# Maturing an antibody around a leucine-centred helical site

One leucine on the target drew five side chains of the antibody onto itself, more than any other residue at the site. It belonged to an RNA-binding protein from Candidatus Desantisbacteria, and the chain shown may be only one domain of it. The binder was an antibody Fv, with one heavy and one light variable domain. Everything below, structures and outcomes alike, was computed; nothing was measured at the bench.

Target sequence: MARREPEKIGDILKRVVRNLGIDARMREQTLFSIWNEVVGNKIAGHARPSHIRRGRLTVLVENSGYIQEYSFLKKELQRKLNAILDKAIIKEIVFRVG

Starting binder: VH: QVQLVESGGGVVQPGRSLRLSCAASGFTFSSYFMHWVRQAPGKGLEWVAIILLNSDEKYYADSVKGRFTISRDNSKNTLHLQMNSLRAEDTAIYYCARFMYVTVGDDIGFAFDVWGQGTTVTVSS VL: QSVLTQPPSVSEAPRQRVTISCSGSSSNIGKEAVNWYQQFPGKAPKLLIYYNNLRQSGVSDRFSGSKSGTSASLAISGLQSEDEAYYYCAALDDSLSEFVFGGGTKLTVL

Folding the sequences together gives this model.
Amino acid sequence: MARREPEKIGDILKRVVRNLGIDARMREQTLFSIWNEVVGNKIAGHARPSHIRRGRLTVLVENSGYIQEYSFLKKELQRKLNAILDKAIIKEIVFRVG
Amino acid sequence: QVQLVESGGGVVQPGRSLRLSCAASGFTFSSYFMHWVRQAPGKGLEWVAIILLNSDEKYYADSVKGRFTISRDNSKNTLHLQMNSLRAEDTAIYYCARFMYVTVGDDIGFAFDVWGQGTTVTVSS
Amino acid sequence: QSVLTQPPSVSEAPRQRVTISCSGSSSNIGKEAVNWYQQFPGKAPKLLIYYNNLRQSGVSDRFSGSKSGTSASLAISGLQSEDEAYYYCAALDDSLSEFVFGGGTKLTVL
């Protein structure tokens, strides 16, 4: 039987980089799918997750009043969401009207 | 500001060992693959090694395989190069460099986007 | 004996345009993206162009890159004395399973 050829560094790097992108999308989809359960119906009625970029979760809220109201909850929401994601992925939460 | 600072260079005899260090600051070190690249006096650039996010995933140029070991300590934001069985041909300025990738459609490109100023290794009798 | 071949030197008058060639093979430039680095004497290399023709942040639009087949070019327009440096092309080589560089081109602005 022919011996297995060593994998080339180009193929390794491309696979690893692609997997990093897939893992990021999977973490976003996981967060989005459980959003209401984690934050509760009251918050979910006025806020929805948009994306995660470099550890920053952007959450869209109905109006600027919710930005001030929910800002007091940032750390607790961050802890809850990171527990579900099974890693300290979210380093900051930012609220924007949207 | 993103910064890489190499240290540990010096003058050593052939057959001896030397350990280089690279201190990183201004970015999340643990999220980047890292390289060593060297430049012999009056010569061009030569890639030496890469280490991925997992400190066990390492790859080397043929010219240094079996003699050099790249490593990282993410808790201290440091990259290392252990150089054993040094030869005159290893005489160079050694640069620490940060891996960059870009995704364009289905394709991926790779580059070295941040460089340190280098540390000089001279292997001489 | 660089895997990628560059002219050892090029020169041109101020405010003119110069091109620096980089010749490779199907295992590197023909398959992988090309990068360009600038190096002033006594200084570390600096990324100018990545992925064939994309400029790194902070790089003047006087610098442009291109790739055709197994060859690549760096063009510098509106030459200035501050452009005098060494320029290196680089790419991943699939056959060698290594990152490879050209031998470097010294640019002189006359």

Residues are numbered sequentially along each chain, not by an antibody numbering scheme.

The leucine was target Leu13. In the starting model, heavy Phe33, Ile50, Leu52 and Phe110 packed against it, as did light Phe99. Other apolar target residues lay nearby: Ile9, Ile12, Val16, Val17 and Leu20. Charged ones were mixed among them. Target Lys14 formed a salt bridge with light Glu32, while target Asp11 sat close to light Asp94, a pairing of like charges. Each trial below altered the current lead, meaning the best design so far, and was compared with it.

## Trial 1: light N53R

With the N53R variant in place, the binder was predicted to bind the target as before, so the current lead stayed unchanged. Light Asn53, in the second light-chain loop (CDR-L2), had no steady contact with the target, and neither did Arg53. The modelled pose shifted somewhat. A long, positive side chain probably adds little when it finds no partner.

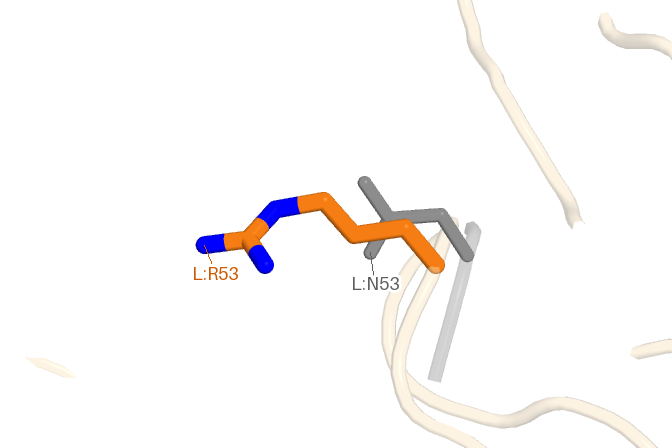
Light N53R, with the old side chain in gray and the new one in orange; any target residues would be blue, but none was close enough to be drawn. Each close-up shows one of several predicted models, with close polar atoms joined by dashes; some don't hold up in repeat predictions, and the text doesn't count them.

## Trial 2: heavy Y32N

Once Y32N was introduced, the binder became, by prediction, neither tighter nor weaker, and the replacement was not carried forward. Heavy Tyr32 lies in CDR-H1, the same loop as Phe33, yet it held no steady contact with the target. Asn32 held none either. Exchanging a large aromatic for a small polar residue probably mattered little because this position faced no target residue closely.

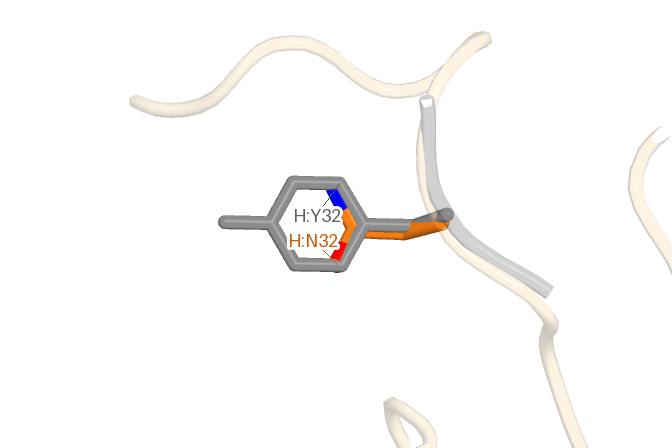
Heavy Y32N, where no target residue was close enough to be drawn.

## Trial 3: heavy L53M

Scored L53M. Predicted verdict: neutral, and the current lead stood. Heavy Leu53, in CDR-H2, packed against target Leu20; Met53 only grazed it. Elsewhere, light Leu92 lost its packing on target Gly10. These losses might have suggested a weaker binder, but the prediction did not show one. Methionine is also hydrophobic, which may be why the exchange was tolerated.

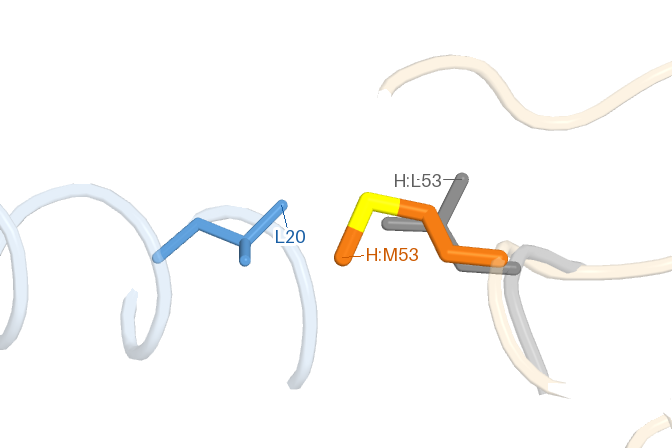
Heavy L53M beside target Leu20.

## Trial 4: heavy L52Q with light S95Y and S97M

With these three replacements together, the binder was predicted to bind the target more loosely, and the current lead was kept. Heavy Leu52 had packed on target Leu13 and Val16. Light Ser95 had made a hydrogen bond to target Lys8 through its own backbone, and the side chain of light Ser97 had bonded to the backbone of target Ile9 while packing on Lys8. The variant's pose was too uncertain to say what replaced these contacts. Polar glutamine probably suits the Leu13 and Val16 surface less well than leucine, but the trial could not separate the three effects.

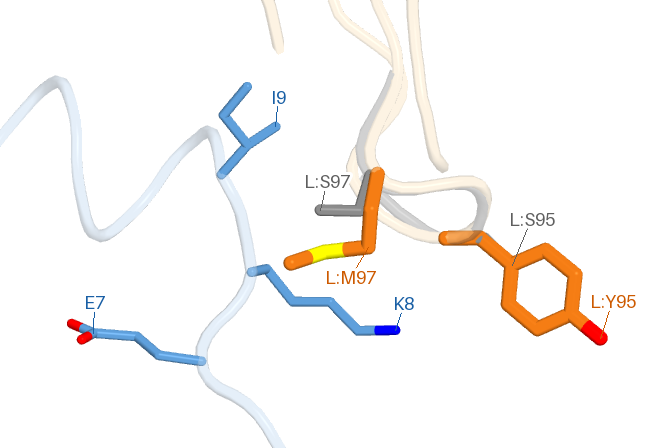
Light S97M and S95Y, laid onto the earlier design's pose, near target Glu7, Lys8 and Ile9.

## Trial 5: heavy L52N and I108R with light L92V

Once L52N, I108R and L92V were introduced, the binder became, by prediction, a far weaker one, and none of them was kept. Heavy Leu52 had covered Leu13 and Val16, light Leu92 had packed on Gly10, and heavy Ile108, in CDR-H3, had rested on target Lys14, Val17 and Arg18. No reliable pose emerged for the variant. One likely contributor was charge: Arg108 would bring a positive group towards Lys14 and Arg18, which are positive themselves. The share owed to each replacement remained unknown.

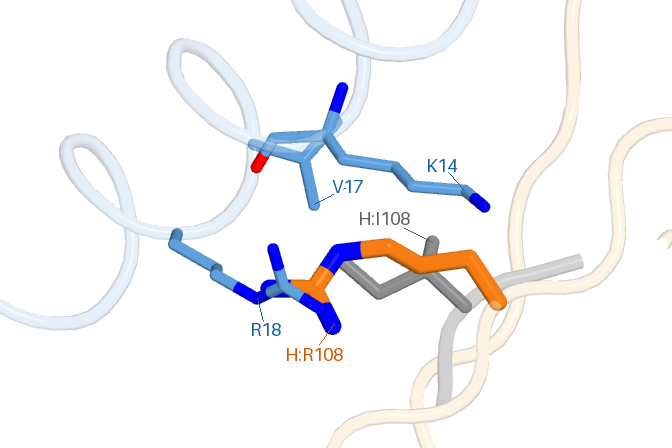
Heavy I108R, laid onto the earlier design's pose, near target Lys14, Val17 and Arg18.

## Trial 6: heavy Y59F, Y101H and I108L

Scored Y59F, Y101H and I108L together. Predicted verdict: neutral, with no change of lead. All three positions kept their target partners. Phe59 still packed on Ile9 and Ile12, His101 on Val17, and Leu108 on Lys14, Val17 and Arg18. Heavy Phe33 gained packing on Val17, while heavy Leu52 lost Leu13 and light Ser95 lost its backbone bond to Lys8. The preserved contacts probably account for the even result, although opposing effects within the trio could not be excluded.

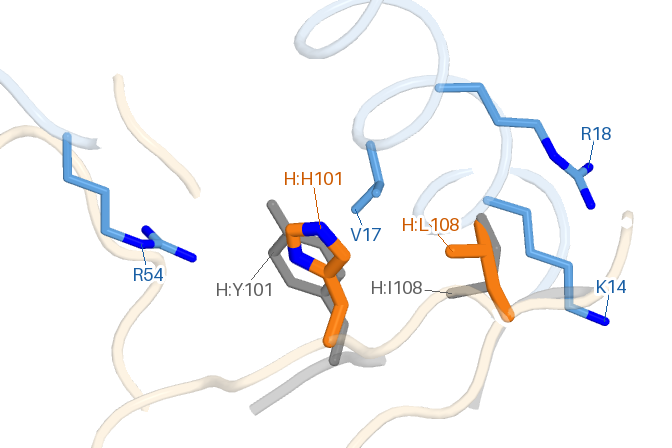
Heavy I108L and Y101H near target Lys14, Val17, Arg18 and Arg54.

## Trial 7: heavy F110L

With F110L in place, the binder was predicted to bind the target more loosely, and Phe110 was retained. This CDR-H3 phenylalanine had packed on both Leu13 and Lys14; Leu110 kept only Leu13. Around it, heavy Phe33 gained Val17 and heavy Tyr101 gained Leu20, but heavy Phe99 lost Val17 and light Ser95 lost its backbone bond to Lys8. Leucine is smaller than phenylalanine and lacks its aromatic ring, so it probably covered this part of the target less fully.

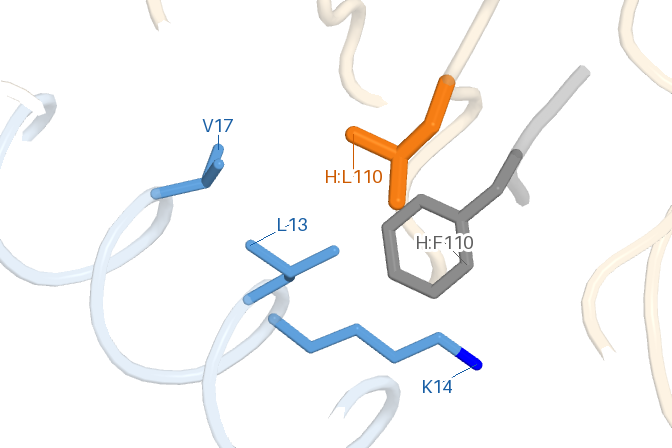
Heavy F110L near target Leu13, Lys14 and Val17.

## Trial 8: light S97D

Once S97D was introduced, the binder became, by prediction, neither tighter nor weaker, and Ser97 stayed. Asp97, in CDR-L3, preserved the side-chain hydrogen bond to the backbone of Ile9 and the packing on Lys8, and it added packing on Ile9. Light Asp94 gained a backbone bond to Lys8 and moved out of its close approach to Asp11, while light Ser95 lost its own bond to Lys8 and light Leu92 lost Gly10. The retained bond to Ile9 may explain why little changed.

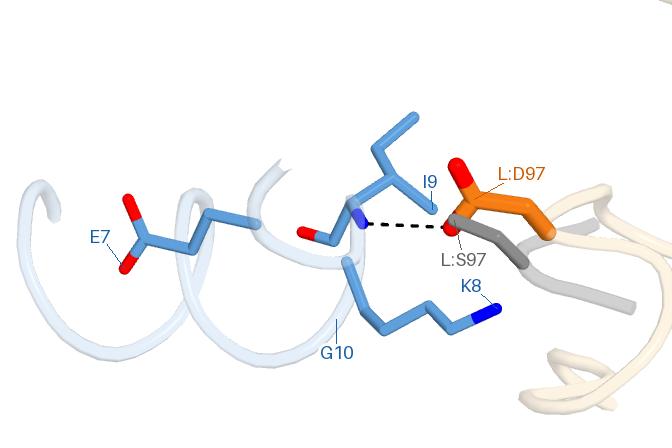
Light S97D near target Glu7, Lys8, Ile9 and Gly10.

## Trial 9: heavy Y101I and T103V with light N53R

Scored Y101I, T103V and N53R together. Predicted verdict: gain, and all three were carried forward into a new current lead. Heavy Ile101 kept Val17 and added target Met26. Heavy Val103, where threonine had made no steady contact, packed on Met26 and Arg27 and formed a backbone bond to Thr30. Light Arg53 now reached the backbone of Ala83 and made a salt bridge with Asp86. Heavy Val104 also gained Leu85 and Lys87, and heavy Phe99 exchanged Val17 for Leu13.

Light N53R alone had been neutral in the first trial, so the improvement probably depended on the heavy-chain pair or on the combination. Added hydrophobic contact around Met26 was a plausible reason.

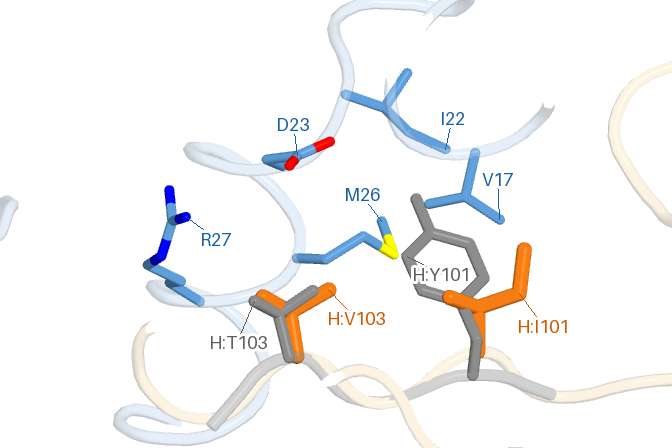
Heavy T103V and Y101I, with the old binder laid onto the new pose, near target Val17, Ile22, Asp23, Met26 and Arg27.

## Trial 10: heavy I101N

With I101N in place, the binder was predicted to bind the target more loosely, and Ile101 was retained. Asn101 still packed on Val17 but lost Met26, and heavy Phe99 lost Leu13. As the only replacement, it offered a direct comparison at this position: polar asparagine probably suits the apolar side chains of Val17 and Met26 less well than isoleucine does.

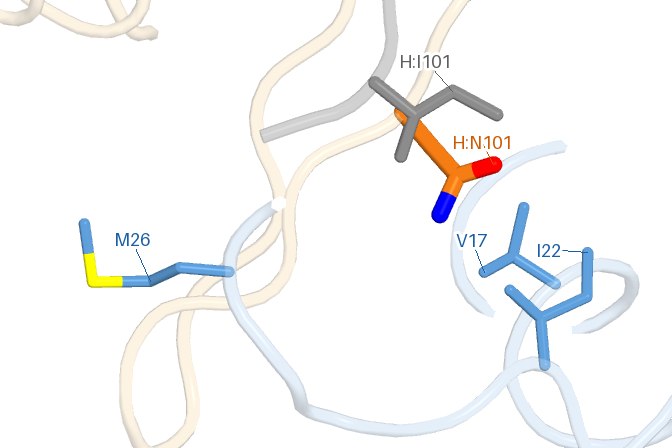
Heavy I101N near target Val17, Ile22 and Met26.

## Trial 11: heavy V104L with light Y51H and L54R

Once V104L, Y51H and L54R were introduced, the binder became, by prediction, a weaker one, and the current lead stood. Heavy Val104 had packed on Leu85, Lys87 and Ile89; Leu104 turned to Thr30 and Ile84 instead. Light Tyr51 had only grazed Leu85 and Lys87, and His51 touched nothing steadily. Light Leu54 gave up Ile84, while Arg54 formed a salt bridge with target Glu37.

That bridge came as light Arg55 lost its own to Glu37, so the exchange probably brought little net benefit in charge pairing. Heavy Val103 gained Asp23 and heavy Gly105 gained a backbone bond with Leu85, but heavy Leu53 lost Leu20 and light Arg53 lost its packing on Asp86. No single replacement could be blamed.

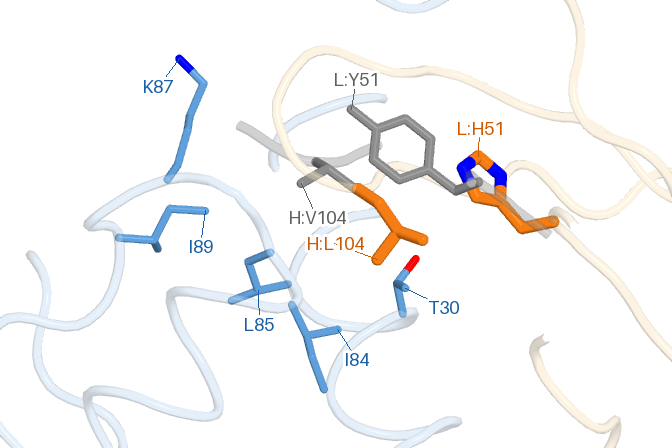
Heavy V104L and light Y51H near target Thr30, Ile84, Leu85, Lys87 and Ile89.

## Trial 12: light S97N

Scored S97N. Predicted verdict: neutral, and Ser97 remained. Asn97 kept the side-chain bond to the backbone of Ile9 and packed on Lys8 and Ile9 as well. Heavy Phe33 and Phe110 both gained Val17, and light Asp94 gained a backbone bond to Lys8. Against that, heavy Trp47 lost Ile9, heavy Leu52 lost Val16 and heavy Phe99 lost Leu13. Like aspartate before it, asparagine is a small polar residue that held the same bond, which probably made it an acceptable substitute.

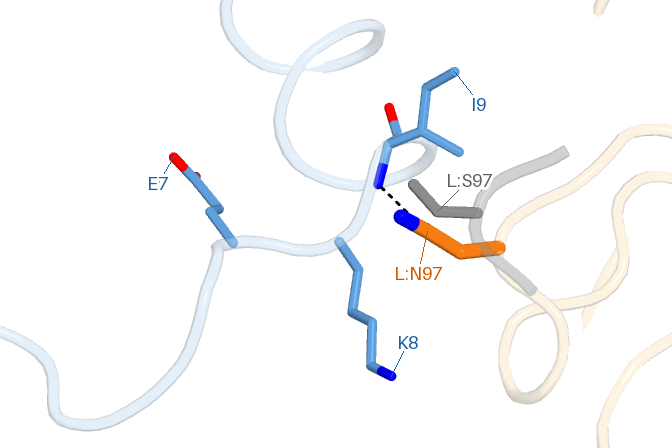
Light S97N near target Glu7, Lys8 and Ile9.

## Trial 13: heavy L52V

With L52V in place, the binder was predicted to bind the target more tightly, and Val52 joined the current lead. The contacts did not explain this. Leu52 had packed on Leu13 and Val16, whereas the shorter Val52 only brushed Leu13. Heavy Val103 gained Asp23, but heavy Asp106 lost a salt bridge with Arg27. What could be said was that the position remained hydrophobic and did not need leucine's full size.

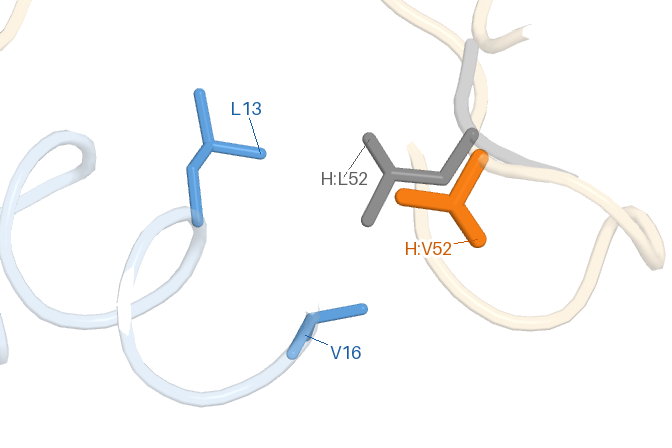
Heavy L52V near target Leu13 and Val16.

## Trial 14: heavy L53I, S55N and V102A

Once L53I, S55N and V102A were introduced, the binder became, by prediction, a weaker one, and none was carried forward. Ile53 kept the packing on Leu20, and position 55 had no steady contact before or after. Heavy Val102 had packed on Thr30, which the smaller Ala102 merely grazed; that lost bulk may have contributed. Heavy Val104 also lost Lys87 and Ile89, and heavy Phe99 lost Leu13. Gains by heavy Phe33 on Val17, by heavy Gly105 with the backbone of Leu85, and by heavy Asp106 in a salt bridge with Lys87 evidently did not compensate.

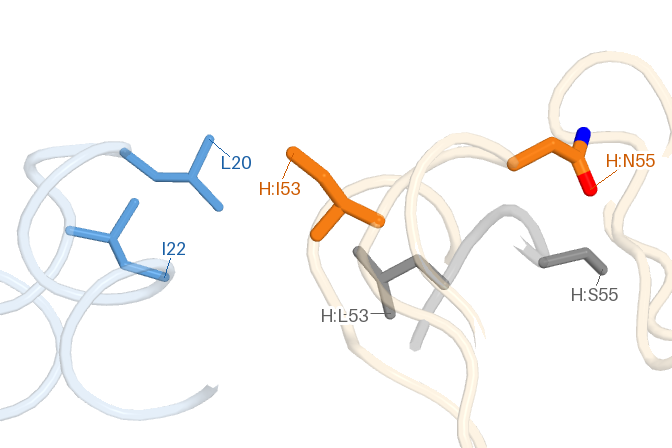
Heavy L53I and S55N near target Leu20 and Ile22.

## Trial 15: heavy L53I, F99A and G109S

Scored L53I, F99A and G109S together. Predicted verdict: gain, and all three entered the current lead. Ile53 again held Leu20. Heavy Phe99 had packed on Leu13, but Ala99 made no steady contact, and position 109 had none in either form. Meanwhile heavy Phe33 and Phe110 both gained Val17, though Phe110 gave up Lys14.

The added packing on Val17 may have offset the lost phenylalanine. Because L53I had also appeared in the weaker trio just before, it could not be credited with the gain by itself.

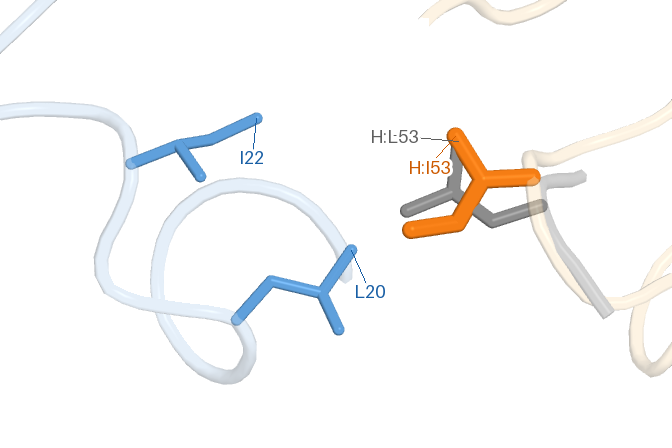
Heavy L53I near target Leu20 and Ile22.

## Trial 16: light F99Q

With F99Q in place, the binder was predicted to bind the target more loosely, and light Phe99 was retained. It had packed on Leu13, while Gln99 made no steady contact. Heavy Ile50 also lost Leu13, heavy Tyr59 lost Ile9 and heavy Val103 lost Asp23. A new salt bridge between heavy Glu57 and target Arg15 did not make up the difference. Polar glutamine was probably a poor stand-in for an aromatic side chain against leucine.

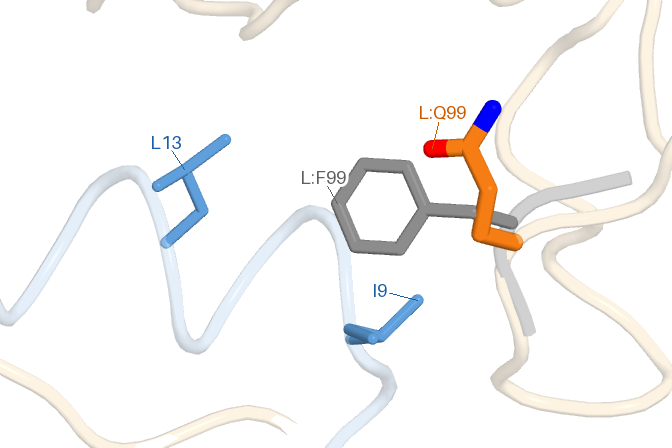
Light F99Q near target Ile9 and Leu13.

## Trial 17: heavy F33M, V103E and V104Y

Once F33M, V103E and V104Y were introduced, the binder became, by prediction, a far weaker one, and the current lead was kept. Heavy Phe33 had covered Leu13, Val16 and Val17. Heavy Val103 had packed on Asp23, Met26 and Arg27 with a backbone bond to Thr30, and heavy Val104 had packed on Leu85, Lys87 and Ile89. The variant's pose was too uncertain to show what survived. Glu103 would place a negative charge near Asp23, a possible cost, although Arg27 nearby could favor it. The three effects could not be separated.

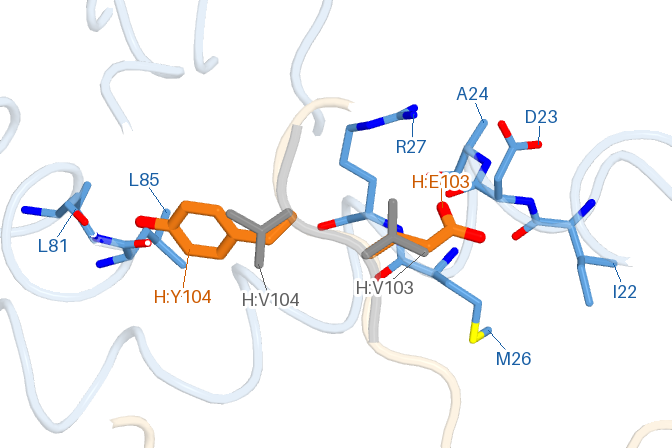
Heavy V103E and V104Y, laid onto the earlier design's pose, near target Asp23, Met26, Arg27, Leu85 and Asp86.

## The final design

The lead set in trial 15 was the overall best, predicted to be far better than the starting binder. It carried heavy L52V, L53I, F99A, Y101I, T103V and G109S, together with light N53R. Its modelled interface deserved moderate confidence, and whether it really binds remained unknown.

Final binder: VH: QVQLVESGGGVVQPGRSLRLSCAASGFTFSSYFMHWVRQAPGKGLEWVAIIVINSDEKYYADSVKGRFTISRDNSKNTLHLQMNSLRAEDTAIYYCARAMIVVVGDDISFAFDVWGQGTTVTVSS VL: QSVLTQPPSVSEAPRQRVTISCSGSSSNIGKEAVNWYQQFPGKAPKLLIYYNRLRQSGVSDRFSGSKSGTSASLAISGLQSEDEAYYYCAALDDSLSEFVFGGGTKLTVL

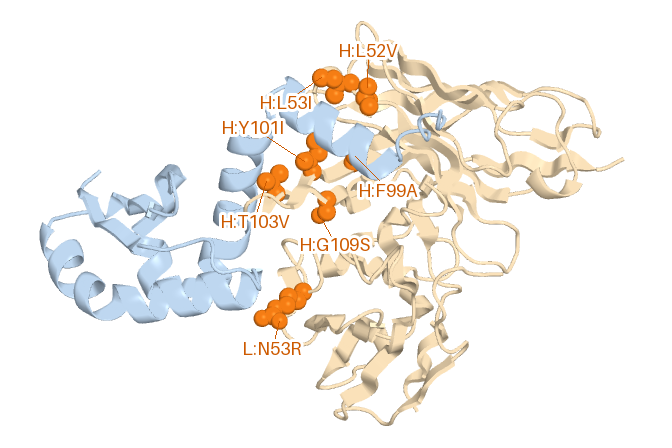
The whole final complex, with the target in pale blue, the binder in pale orange and the side chains that differ from the start as orange spheres.

## What this target wanted from a binder

The predictions favored a hydrophobic core around target Leu13 and Val17. The clearest evidence came from single replacements: heavy position 110 favored phenylalanine over leucine, light position 99 favored phenylalanine over glutamine, and heavy position 101 favored isoleucine over asparagine. Heavy position 52 favored valine over leucine, while its polar variants appeared only in weaker combinations. Not every aromatic was needed, since heavy Phe99 gave way to alanine within an improved trio.

Towards Met26 and Leu85, valines at heavy 103 and 104 belonged to the best design, but their replacements were never tested alone. Isoleucine at heavy 53 kept its contact with Leu20, with mixed outcomes in combination.

At the edges, polarity had its place. Light position 97 accepted serine, aspartate or asparagine, all of which kept the bond to the backbone of Ile9. Light Arg53 suited the neighborhood of acidic Asp86 once the pose allowed contact, and light Arg55 paired with Glu37.

The predictions advised against polar side chains facing Leu13, Val17 and Met26, and against trimming heavy Phe110. More tentatively, they cautioned against placing positive charge at heavy 108, near Lys14 and Arg18, where isoleucine served and leucine was tolerated within a neutral trio.